Nanobody edits against a Mycoplasmatota cytidine deaminase

The target is cytidine deaminase from Mycoplasmatota: MVEKLKSLLKYAYCPWSHFQVAAIAIDKDGKEYPGVNVENAAFPSGLCAERSALFGSVAYGAQVGTFKEIHIISSSNEVISPCAGCRQVLTEFMPDDALIYQYNNSGDNVRVNKLIELVPHPIRTEQIKS

The starting nanobody, numbered sequentially along its chain, is: QVQLQESGGGLVQPGGSLRLSCAASGFTFYDYMMSWVRQAPGEGREWVSYIIRYTDLTYYADSVKGRFTIARDNVKNTLYLLMDSLKSDDTAVYYCARDKDDEITIGSEDSVDVWGQGTQVTVSS

All structures here are computer models, and every effect on binding is predicted from them rather than measured.

Looking at the first step, T55W/I106Y, the predicted verdict is unfavorable. In the starting binder, T55 in CDR2 rests against target Y101 and V112, and I106 in CDR3 against target N109. The variant has no reliable bound pose. Either ring may be too bulky, but their effects cannot be separated. The starting nanobody remains the working design.

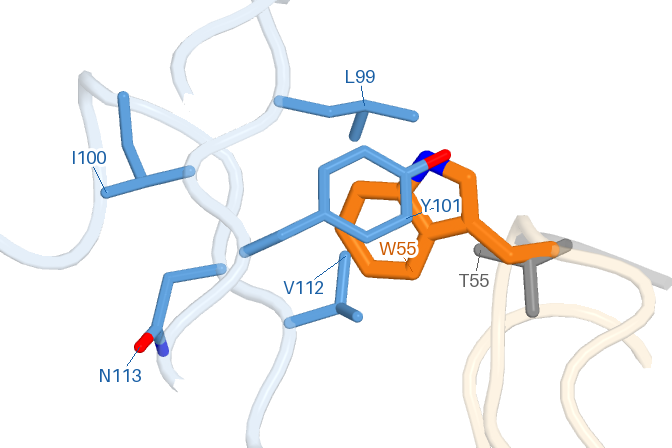
T55W is overlaid on the earlier pose near target Y101 and V112, with the old side chain gray, the new one orange and target residues blue. Only one of the repeated predictions is pictured each time, with dashes for its possible hydrogen bonds; some don't hold up in repeat predictions, and the text doesn't count them.

Should the binder carry Y50F/I104L, its affinity is expected to fall. Binder Y50 hydrogen-bonds to the backbone of target D108, while I104 lies along target N109, V110 and R111. Phenylalanine lacks the bonding hydroxyl and leucine branches differently, so either could explain why the variant docks uncertainly.

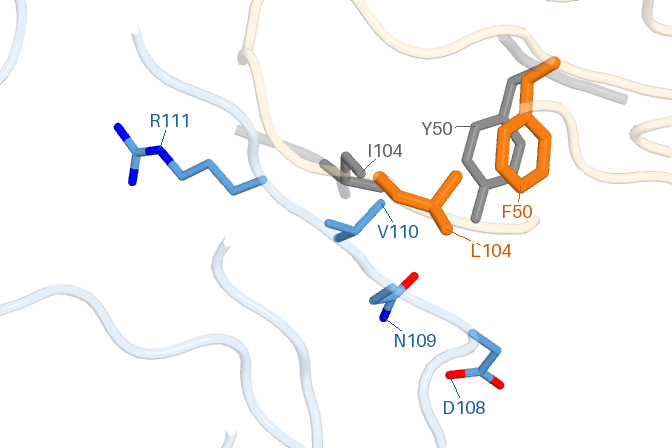
Y50F/I104L is shown with target D108, N109, V110 and R111.

Following I52L, the modelled complex shows impaired binding. Binder I52 sits against target V110 and V112, a hydrophobic patch on a strand. Leucine is similarly greasy, which suggests a problem of shape in this working design, though there is no dependable pose to confirm it.

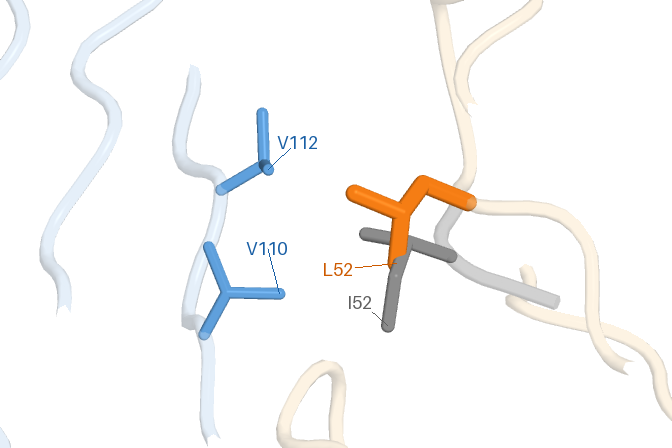
I52L is shown beside target V110 and V112.

L57F renders the binder less potent in predicted binding. Binder L57 leans on the ring of target Y101. Phenylalanine could in principle stack there, but the variant cannot be placed with confidence, perhaps because a rigid ring fits less readily.

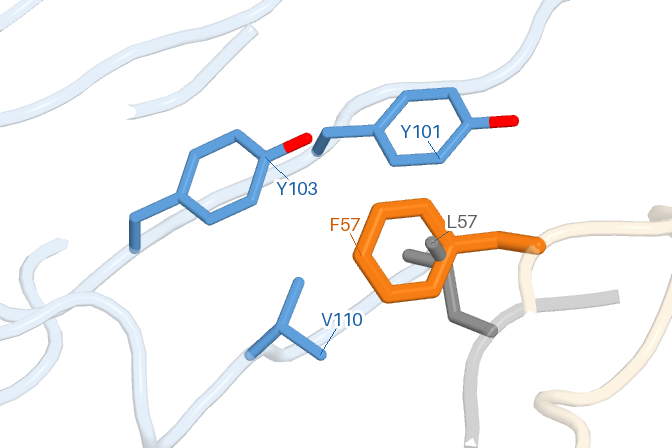
L57F is shown with target Y101, Y103 and V110.

For T55S, the computed verdict is unfavorable. Serine keeps the hydroxyl of binder T55 but drops its methyl group. The new pose is uncertain, but the loss suggests that this carbon helps fill the space against target Y101 and V112.

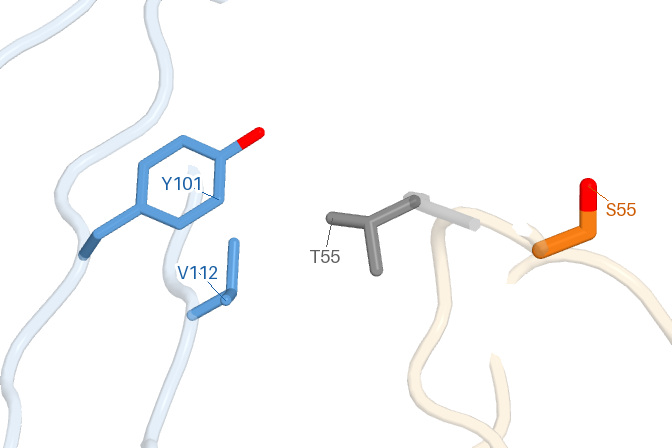
T55S is overlaid on the earlier pose beside target Y101 and V112.

Should the binder carry E103Y, its predicted affinity drops. Binder E103 forms a salt bridge with target R111. Tyrosine removes the negative charge and adds a bulky ring, and either change may be why no clear binding mode emerges.

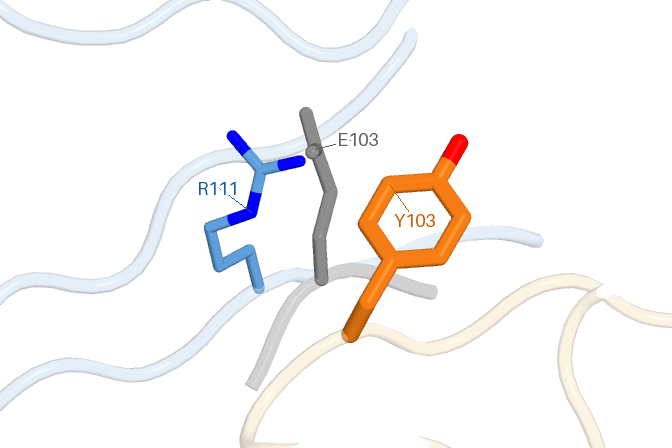
E103Y is shown next to target R111.

Following D102S/E103N, predicted binding is about unchanged. Binder D102 hydrogen-bonds to target N113 but lies near the like charge of target E117. The new S102 only grazes target R111, V112 and N113, and binder N103 trades the salt bridge for a faint touch on R111. Relief of repulsion may offset the lost bonds. The edits are not kept.

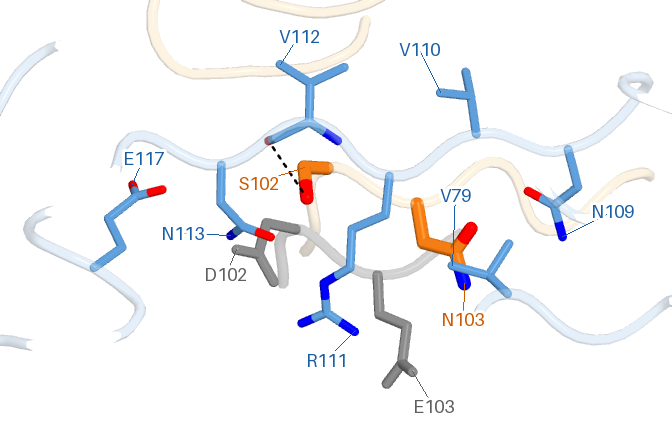
D102S/E103N is shown with target R111, V112, N113 and E117.

T55F leaves the binder with weaker predicted binding. The fit of threonine against target Y101 and V112 gives way to an unresolved pose. Together with the serine result and the pair containing tryptophan, this suggests a site suited to a small, branched side chain.

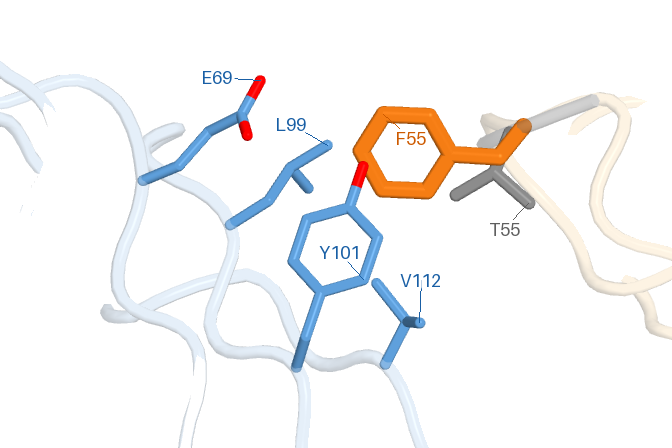
T55F is overlaid on the earlier pose near target L99, Y101 and V112.

Looking at I104A, the modelled verdict is unfavorable. Alanine removes most of the side chain that binder I104 lays across target N109, V110 and R111. Lost packing is the likely cost, although the variant gives no trustworthy pose to inspect.

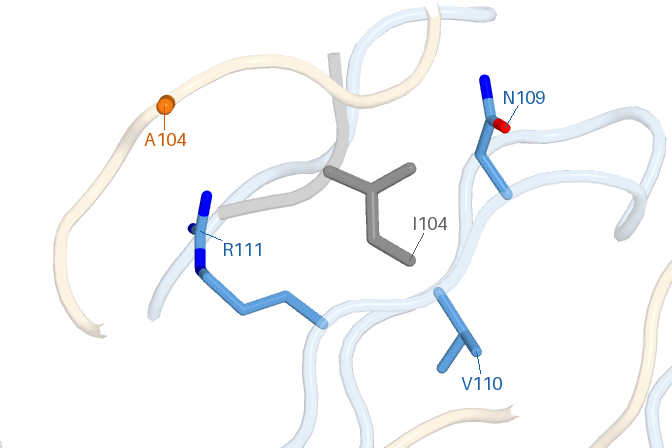
I104A is overlaid on the earlier pose with target N109, V110 and R111.

Should the binder carry Y54K/I106M, its affinity is predicted to decline. Binder Y54 contacts target L99 and K114, so lysine would remove a ring and bring two positive charges together. Methionine would make the contact with target N109 more flexible. The variant docks uncertainly, and neither edit can be blamed alone.

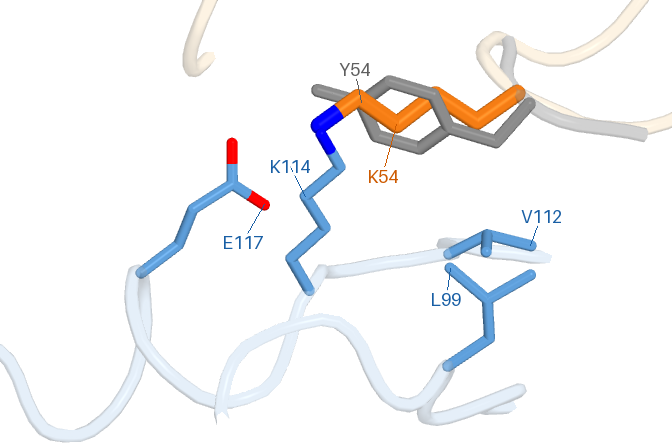
Y54K is overlaid on the earlier pose near target L99, K114 and E117.

Following R53K, the complex shows poorer computed binding. Binder R53 makes a salt bridge with target E117. Lysine keeps the charge yet yields no settled pose, so the reach of arginine or its broad hydrogen-bonding head probably matters.

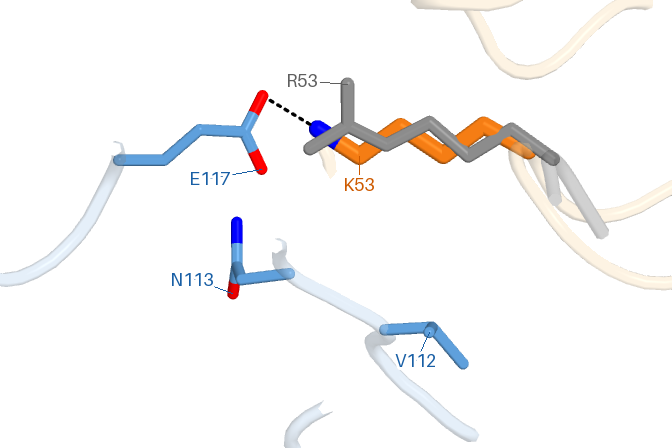
R53K is shown with target V112, N113 and E117.

R53Y makes the nanobody a weaker binder in the prediction. Tyrosine cannot replace the charge pairing with target E117, and its placement is unclear. Both replacements point to a preference for arginine itself.

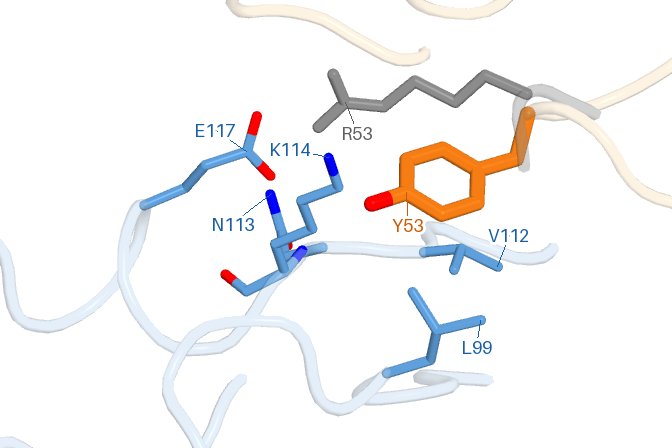
R53Y is overlaid on the earlier pose near target V112, K114 and E117.

For I52F/I104G, the predicted verdict is unfavorable. Phenylalanine may crowd target V110 and V112, while glycine strips away the side chain covering target N109 to R111. No reliable pose results. Given the outcome of I104A, the glycine could be enough to explain the loss.

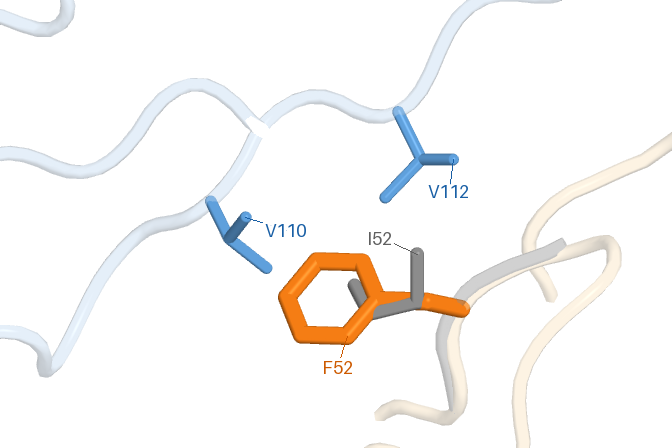
I52F is overlaid on the earlier pose beside target V110 and V112.

Should the binder carry D99Y, its predicted affinity rises sharply. Neither aspartate nor tyrosine at this CDR3 position makes steady contact with the target, so direct contacts do not explain the gain. Nearby, binder D102 gains packing and a salt bridge with target R111, suggesting that tyrosine helps arrange the loop. The D99Y variant becomes the working design.

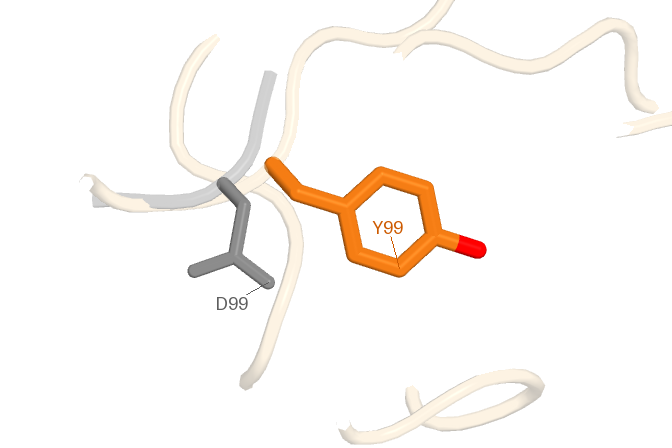
D99Y is shown with no target residue close enough to draw.

Following I52L on this new working design, modelled binding is greatly impaired. The packing of isoleucine on target V110 and V112 again gives way to an uncertain pose. D99Y alone evidently does not accommodate leucine, and binder I52 stays.

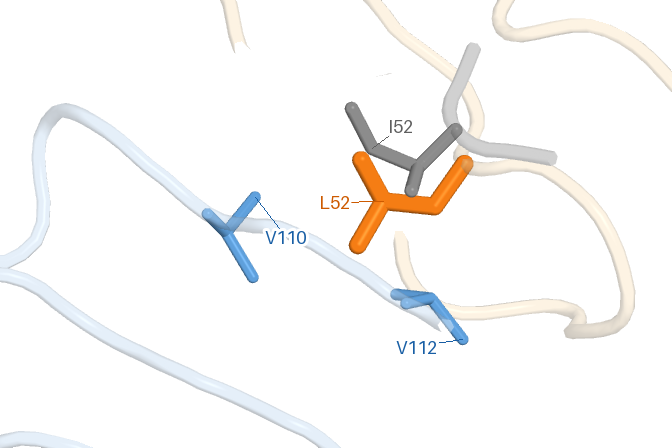
I52L is shown against target V110 and V112.

M33H renders the binder more potent in predicted binding. Binder M33 in CDR1 has no steady target contact, and histidine only brushes target V110. Elsewhere, binder R53 gains a hydrogen bond to the backbone of target V112, binder D102 pairs backbone to backbone with that same valine, and binder E103 meets target V79. Binder Y54 and T55 lose their packing on V112, as does binder I104 on V79. The interface seems to reseat, trading some packing for hydrogen bonds along the target strand. M33H joins D99Y in the working design.

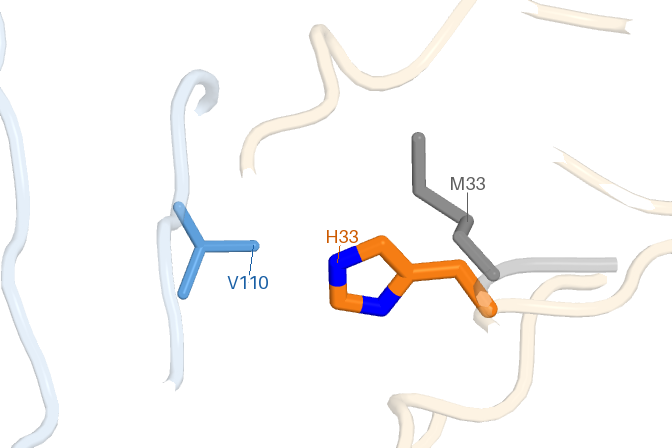
M33H is shown near target V110.

Looking at F29V/I52L, the computed verdict is favorable. Binder position 29 in CDR1 has no steady target contact before or after, and L52 covers target V110 and V112 as isoleucine does. Binder H33 and R53 both gain packing on V112. Since I52L fares poorly in two earlier steps, H33, V29 or both may create a setting that accepts it. Neither new edit can take the credit alone, and both are kept.

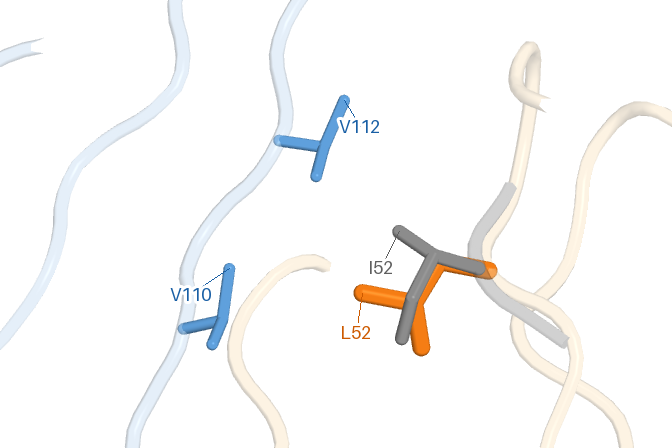
I52L is shown with target V110 and V112.

The best design overall carries F29V/M33H/I52L/D99Y, has a confidently modelled interface and is predicted to bind far better than the start: QVQLQESGGGLVQPGGSLRLSCAASGFTVYDYHMSWVRQAPGEGREWVSYILRYTDLTYYADSVKGRFTIARDNVKNTLYLLMDSLKSDDTAVYYCARYKDDEITIGSEDSVDVWGQGTQVTVSS

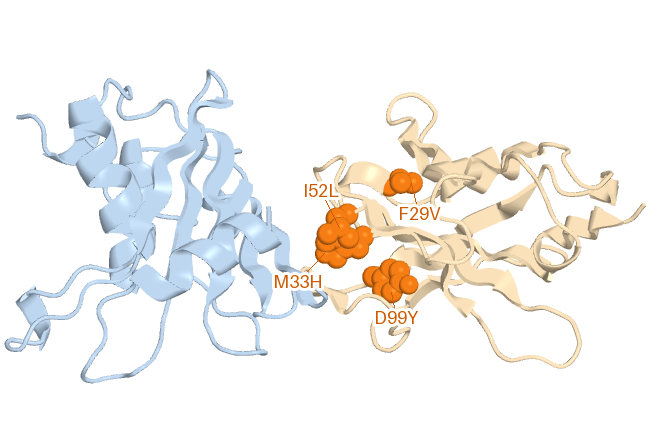
The final complex is shown with the target pale blue, the binder pale orange and the side chains of F29V/M33H/I52L/D99Y as orange spheres.

The predictions favor a binder that follows the target from D108 to K114, with CDR2 covering the hydrophobic side chains. That means an aliphatic residue at binder position 52 over target V110 and V112, a compact T55 and L57 against target Y101, and Y54 against target L99 and K114. Binder position 53 does best as arginine, which reaches both target E117 and the backbone of V112.

In CDR3, the favored arrangement pairs acidic D102 and E103 with target R111, although a small neutral pair is tolerated in the starting design. The backbones of binder D102, I104 and I106 bond to those of target V112, V110 and D108, respectively, and binder T105 hydrogen-bonds to target N109. Binder Y99 and H33 appear to support this arrangement with little direct contact of their own.

The predictions argue against aromatic rings at binder positions 53, 55, 57 and 103, against lysine at 53, and against trimming T55 or I104. Even a conservative swap depends on its surroundings: leucine at 52 is favored only in the design that also carries V29 and H33.